# Review of a minibinder against a thiol-disulfide interchange protein

The target was the thiol-disulfide interchange protein of Rhodospirillum rubrum.

Target sequence: MALVLGLAACKPEEAGRAGAKAPDLAALTLEGTPTSLRDHAGRVVVVNFWLGGCAPCLTEMPALEAFHRGWADKGVDLMAINVGGNAQIVRKAITDVDATFPFLVDELSLTASRYEVAVFPTTLVIDRQGIVRARFAGEMKDQVLAQAVLPLL

Starting binder sequence: SEERRRRQIKFMLQVFGVELDPEDSPAEMERKLKARLREMGLDFQKYLIKLLRQKGGDRYGVTEEMTEEQLFYLFLDLIRRIVDRIAREQ

Here is the predicted structure of the unmutated complex.
């Protein structure tokens, strides 16, 4: 009965789906410095994927900032990854955004491809072991992120 | 040109995690990128087609019938342009 192991094996889908190990980041800071999830080991990580010219992406930034201010000193990191742009484009897009969380650039859409992000904005919550615990498509509402991260602390 | 090559090698390491040697031929670079993308769970052809369409618009004329070698040469042109842009910004 060798097939029992094959039937019992639940393989969470990689690509940033809930229950799967999160793919690593391949994004650069606005200053051109590489980033990695390894830089955030032991912390809960919230990753937001957005585009330039995406109104709901920009509309949600105040909710992301409020979350960031409330949770950053509790072992939670938030980062916003622009897909397909570059540092100059991102700086222009966020000129009027009052945000204190970091912005990253995924200019070649490598990170978004690994995470299979097709809808913008998309926000993921990654636990301290690097497992995706939640994935939200669409504009972020108040309290959604707080409710998602609290059980993971 | 040697400076551009050095900047290309740095960019490929920083973004893709691909370690290129200055002596690598285009074919050697292609094999390294393909292997790295496979490690990331990405299909070489599908990723490059999507990327080139997104970044190149009509410039590259990308089709589903292009070989991996053809797609890789277009990818190298894209990387060259990005690296040149970054150098101008410094």
């Amino acid at each position: 009965m060798a097939l029992v192991l094959g039937l019992a094996a639940c393989k969470p889908e990689e690509a940033g789906r809930a229950g799967a190990k999160a793919p690593d980041l391949a994004a650069l800071t606005l200053e051109g410095t590489p980033t990695s999830l390894r830089d955030h080991a032991g912390r809960v990580v919230v990753v937001n994927f957005w585009l330039g010219g995406c109104a709901p992406c920009l509309t949600e930034m105040p909710a992301l900032e409020a979350f960031h201010r409330g949770w950053a000193d509790k072992g939670v990191d938030l980062m916003a990854i622009n897909v397909g742009g570059n540092a100059q484009i991102v700086r222009k897009a966020i000129t009027d955004v009052d945000a204190t969380f970091p912005f990253l650039v995924d200019e070649l859409s490598l990170t978004a491809s690994r995470y299979e992000v097709a809808v913008f904005p998309t926000t993921l919550v990654i636990d301290r072991q690097g497992i995706v615990r939640a994935r939200f498509a669409g504009e972020m509402k108040d309290q959604v992120l707080a409710q998602a991260v609290l059980p993971l602390l | 040109s040697e400076e551009r090559r050095r900047r290309q090698i740095k960019f490929m390491l920083q973004v893709f995690g691909v370690e290129l040697d200055p002596e690598d031929s285009p074919a050697e670079m292609e094999r390294k990128l393909k292997a790295r993308l496979r490690e990331m769970g990405l299909d070489f052809q599908k990723y490059l087609i999507k990327l080139l369409r997104q970044k190149g618009g009509d410039r590259y004329g990308v089709t589903e019938e292009m070989t991996e070698e053809q797609l890789f040469y277009l990818f190298l042109d894209l990387i060259r342009r990005i690296v040149d842009r970054i150098a101008r910004e410094q």

All structures and binding effects described here were predicted by computation, and none was measured in an experiment.

1. Y47→F/Q54→E/L78→W. In the starting design, the first parent, Y47 on helix 3 hydrogen-bonded to the backbone of target L108 and lay against target L110 and S113. Binder Q54 hydrogen-bonded to target S109, while L78 on helix 4 made no lasting contact. The modelled interaction got much weaker, and the mutant could not be placed reliably on the target. Losing the tyrosine hydroxyl, and so its backbone bond, was one plausible cause, but the three edits were not separated.

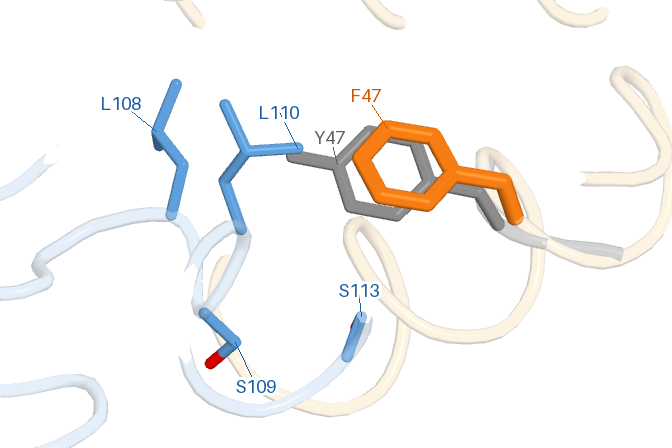
Y47→F laid onto the parent's pose near target L108, S109, L110 and S113, with the old side chain gray, the new one orange and target residues blue. Dashes in these pictures mark polar contacts in a single prediction; the description keeps to bonds found in a majority of the models.

2. L51→M. On binder helix 3, L51 rested against target L108. The mutant was expected to be a weaker binder. Methionine still reached L108, and binder K55 and I82 gained packing against target E107 and L108 respectively, so the contacts did not explain the decline. Branched leucine may have fitted more snugly than the flexible methionine.

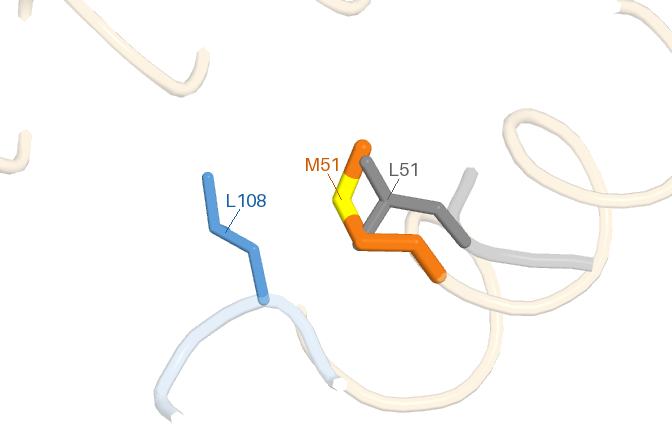
L51→M beside target L108.

3. M40→F/L42→Q/Q54→A. M40 on binder helix 2 touched target L110 and R114, L42 in the following loop touched target S113 and R114, and Q54 bonded to target S109. The result was a much weaker modelled interaction. F40 kept its partners, but Q42 and A54 held none and the binder shifted. Its F11 and F16 left target L108, while its V15, R36 and F75 picked up target L28, D24 and L108 respectively. A bulkier ring next to a more polar loop residue may have unseated this end, though no one edit could be blamed.

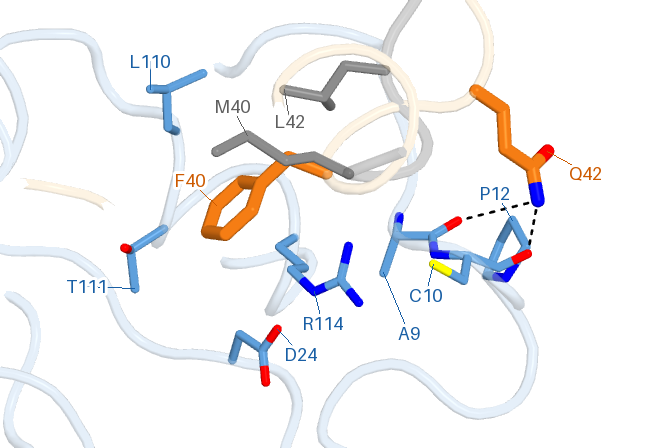
M40→F and L42→Q, with target residues including D24, L110, T111 and R114.

4. M40→E. This edit put an acid in place of the binder methionine that lay against target L110 and R114. The mutant was expected to be a far weaker binder, and no dependable bound arrangement emerged. A nearby arginine was evidently not enough. In these surroundings, glutamate may have given up methionine's packing without reaching a good geometry for a salt bridge.

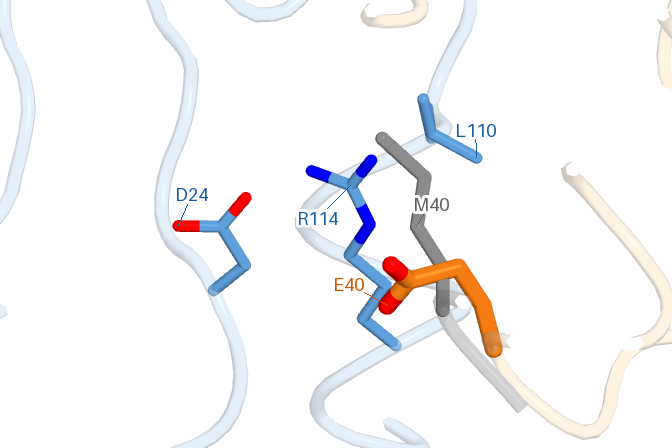
M40→E near target D24, L110 and R114.

5. V15→M. On binder helix 1, V15 only grazed target A26, L28, L108 and L110. The modelled interaction stayed about the same, and the parent was kept. The longer methionine settled against target A26 and L28, and binder I79 gained contact with target L108. The extra packing may have been offset by the cost of ordering a flexible side chain.

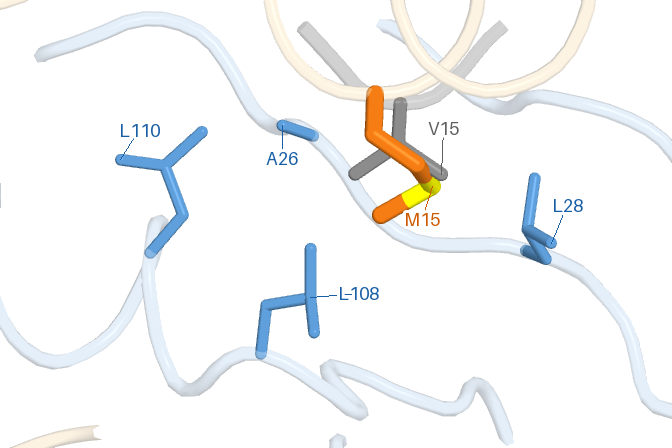
V15→M among target A26, L28, L108 and L110.

6. K50→Q. K50 on binder helix 3 had no persistent partner on the target. Predicted binding was essentially unchanged, and the edit was not carried forward. Glutamine found no partner either, which suggested that the charge here mattered little to the interface.

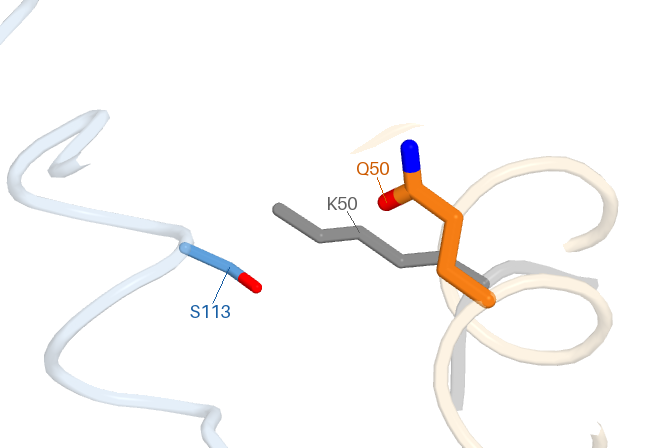
K50→Q shown with target S113.

7. M40→D/I82→K/E89→Q. Binder M40 contacted target L110 and R114. On helix 4, I82 leaned on target E107, and E89 brushed target Q88. The modelled interaction became much weaker, with no trustworthy placement of the binder. Lost packing at position 40 or 82 could have contributed, as could a new lysine crowding the binder's positive K55 and R85, but the combination left the cause open.

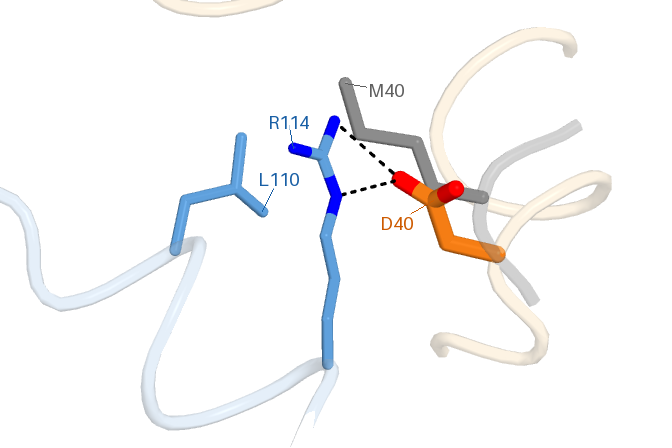
M40→D beside target L110 and R114.

8. R85→K. R85 on binder helix 4 lay against target N86 and formed a salt bridge with target E107. Although the charge was preserved, the mutant was expected to be a much weaker binder. Lysine lost the bridge and only skimmed N86. The site probably depended on arginine's longer reach and its flat guanidinium group, which can pack against one residue while bonding to another.

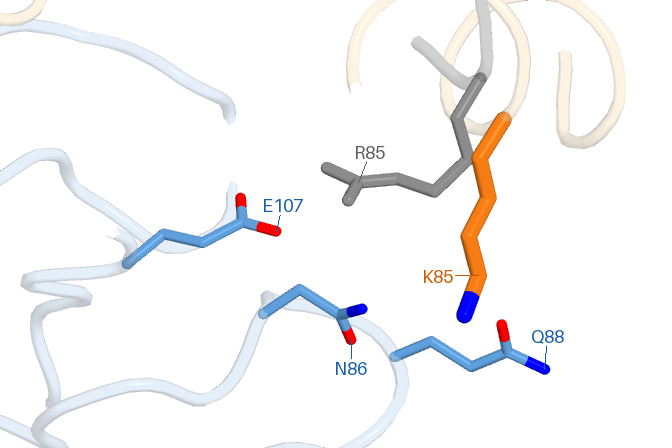
R85→K with target N86, Q88 and E107.

9. F16→D. The ring of F16, on binder helix 1, sat against target L108 and L110. A far weaker modelled interaction followed, and the bound position became uncertain. Aspartate likely failed in two ways, by removing a broad hydrophobic surface and by placing a charge beside leucines that could not replace its bonds to water.

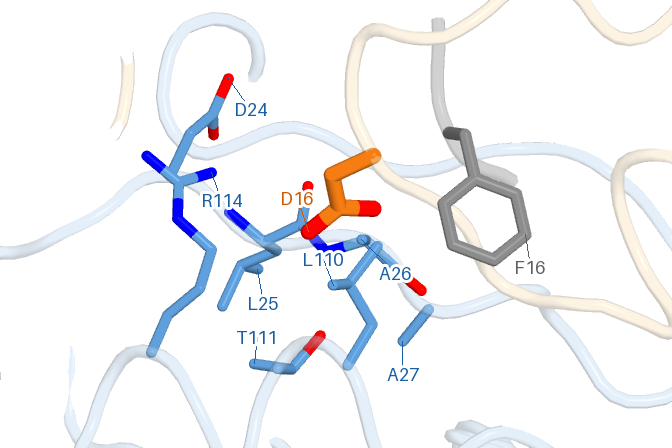
F16→D laid onto the parent's pose, with target residues including D24, A26, L110 and R114.

10. I82→T. I82 on binder helix 4 rested on target E107. With threonine, the modelled interaction got weaker. The smaller side chain hardly reached E107, and binder K55 lost its salt bridge to that residue. Isoleucine may therefore have helped to hold the glutamate where its charged partners could engage it.

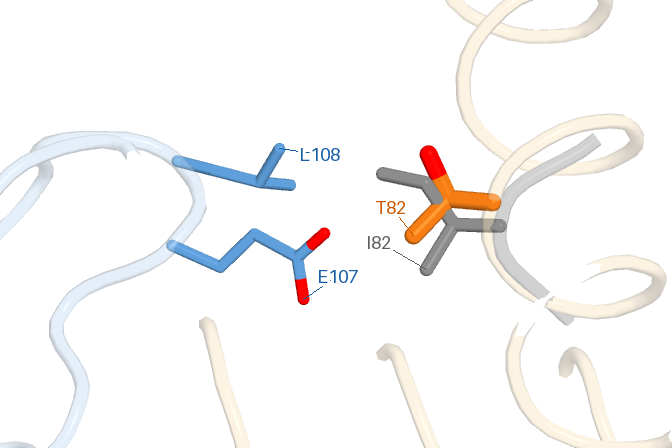
I82→T near target E107 and L108.

11. Q54→N. Q54 on binder helix 3 made a hydrogen bond to target S109. The mutant was expected to bind about as well as the parent, which was retained. The shorter asparagine lost the bond and made no other stable contact. That bond appeared to contribute little, so its loss alone was unlikely to explain mutants 1 and 3.

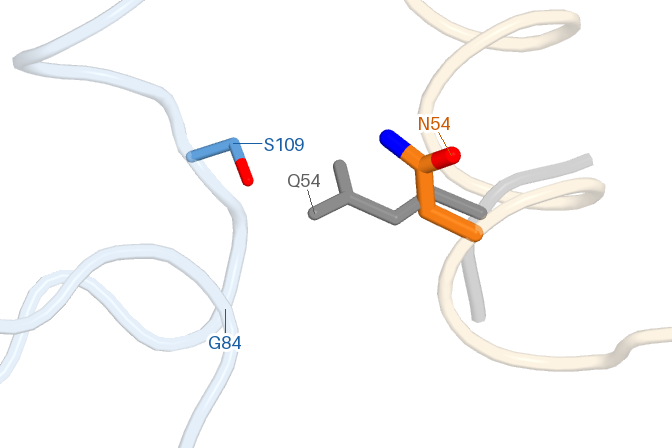
Q54→N with target G84 and S109.

12. L37→N. L37 on binder helix 2 made only glancing contact with target L110. The modelled interaction got far weaker, and no convincing complex was predicted. So slight a contact did not account for the loss. Leucine may have supported the binder's own hydrophobic packing, a role poorly suited to asparagine, which is polar and less favorable in helices.

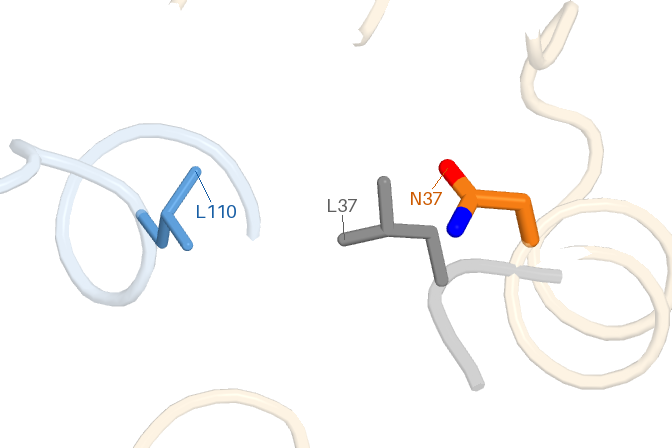
L37→N beside target L110.

13. R4→E/M40→D/L42→I. R4 on binder helix 1 had no regular target contact. Binder M40 touched target L110 and R114, and binder L42 touched target S113 and R114. This mutant was expected to be a stronger binder and became the parent. D40 lay against R114 and formed a salt bridge with it, despite sitting near the like charge of target D24. I42 kept the loop's contacts and E4 made none. Binder R36 gained a bridge to target D24, and binder K55 gained packing on target E107. The new charge pairs plausibly helped, but no edit was isolated. M40→D had also appeared in mutant 7, so the accompanying edits evidently mattered.

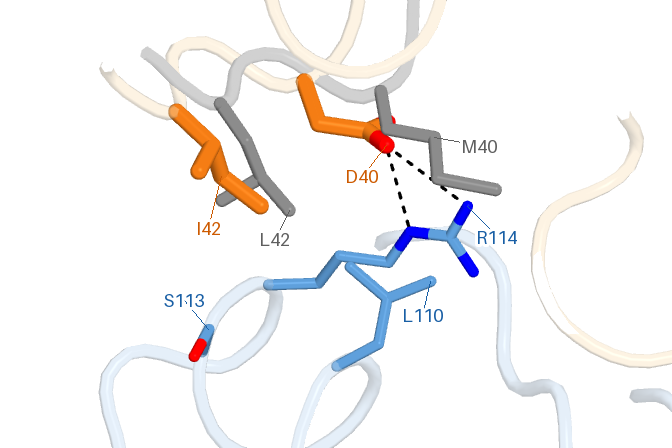
M40→D and L42→I with target L110, S113 and R114.

14. V15→M. In the new parent, binder V15 lightly touched target A26, L28, L108, L110 and R114. The modelled interaction got stronger, and this mutant became the parent in turn. M15 packed against target L28, binder I79 reached target L108, and binder D40 was no longer close to target D24. Similar packing had brought no gain in mutant 5, so the benefit here may have come partly from a small adjustment that eased repulsion between the two aspartates.

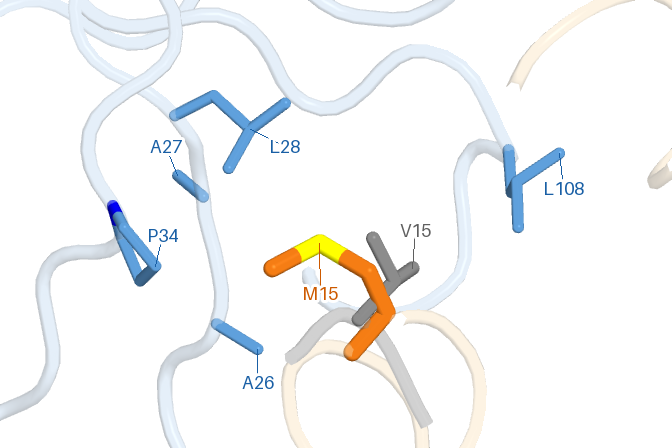
V15→M among target A26, A27, L28, P34 and L108.

15. F16→R/I86→V/Q90→L. Binder F16 covered target L108 and L110 and made a backbone hydrogen bond to target R114. Near the binder's C-terminus, I86 grazed target L28, and Q90 grazed target E31 and G32. The prediction was for a much weaker binder. R16 kept L108 and the backbone bond but lost L110, and neither V86 nor L90 held a contact. Binder F11 left target L108, and binder M15 replaced Q14 against target P34. A charge on the leucine patch was a likely cause, consistent with mutant 9, although the other edits could have contributed.

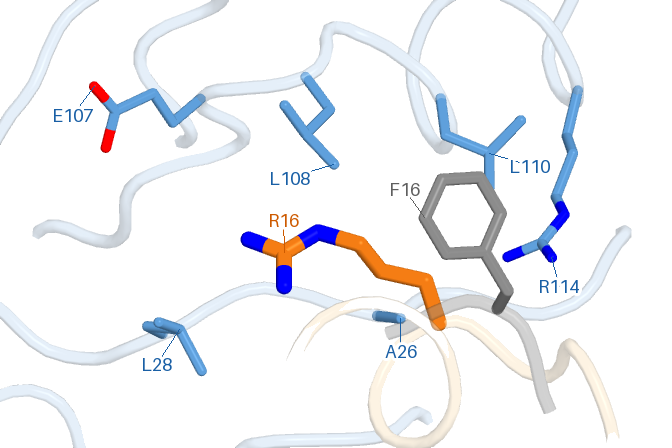
F16→R with target A26, L28, E107, L108, L110 and R114.

16. L37→R. Binder L37 still lay just within reach of target L110. The modelled interaction became much weaker. Arginine found no stable target partner, and binder F16 came off target L108. New contacts from binder M15, R36 and K55 to target L108, D24 and the E107 backbone respectively did not compensate. Together with mutant 12, this suggested that a hydrophobic residue at position 37 helped to organize the binding face.

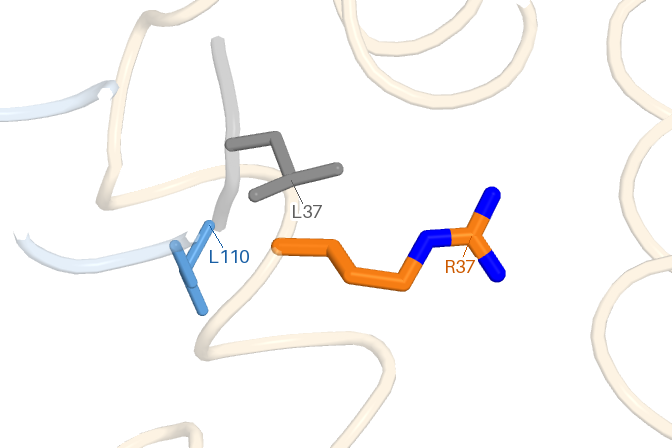
L37→R beside target L110.

17. Q14→F. Q14 on binder helix 1 rested against target P34. The modelled interaction was about as strong as before, and the parent was kept. Phenylalanine spread across target A26, A27, L28, P34 and T35, while binder M15 gained a backbone hydrogen bond to target R114 but lost target L28. The two neighbors may have competed for the same surface, trading one contact for another.

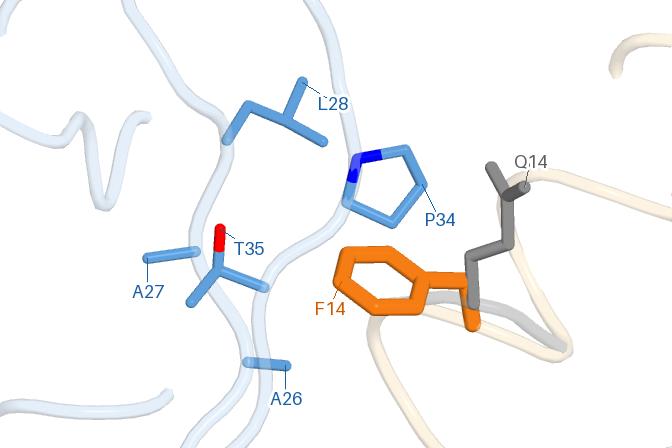
Q14→F with target A26, A27, L28, P34 and T35.

The best design was mutant 14, which carried R4→E/V15→M/M40→D/L42→I and was expected to be a stronger binder than the starting design. Its interface was predicted with confidence.

Final binder sequence: SEEERRRQIKFMLQMFGVELDPEDSPAEMERKLKARLREDGIDFQKYLIKLLRQKGGDRYGVTEEMTEEQLFYLFLDLIRRIVDRIAREQ

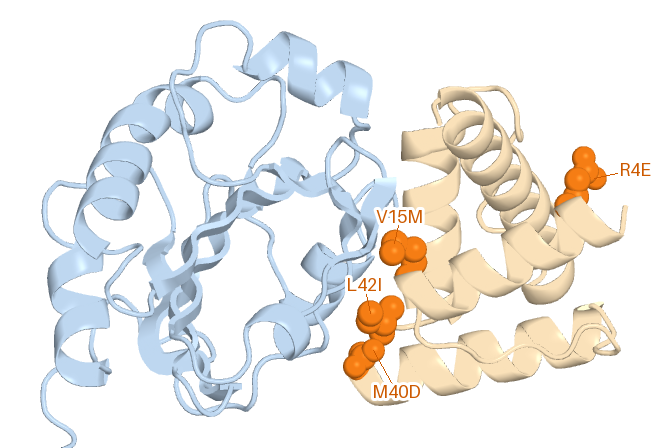
The whole final complex, with the target pale blue, the binder pale orange and the side chains that differ from the start as orange spheres.

The predictions favored a hydrophobic cover over target L108 and L110, supplied by binder F11, F16, Y47, L51 and I79, with Y47 also bonding to the target backbone. Leucine did better than methionine at binder position 51, and L37 appeared to support this face despite little direct contact. Binder M15 extended the cover to target L28, but helped only once R4→E/M40→D/L42→I was present.

Around that patch, the predictions favored well-placed charge pairs. Target E107 was best served by binder K55 and R85, with the hydrophobic I82 alongside. Target R114 paired with binder D40, flanked by I42, and target D24 paired with binder R36. The gain involving D40 and I42 was seen only in combination with E4, so the three were best treated as a set.

The binder edits to avoid were charged residues at position 16, polar or charged residues at 37, threonine at 82, lysine at 85 and glutamate alone at 40. Conservative edits at 50 and 54, and a larger ring at 14, made little predicted difference.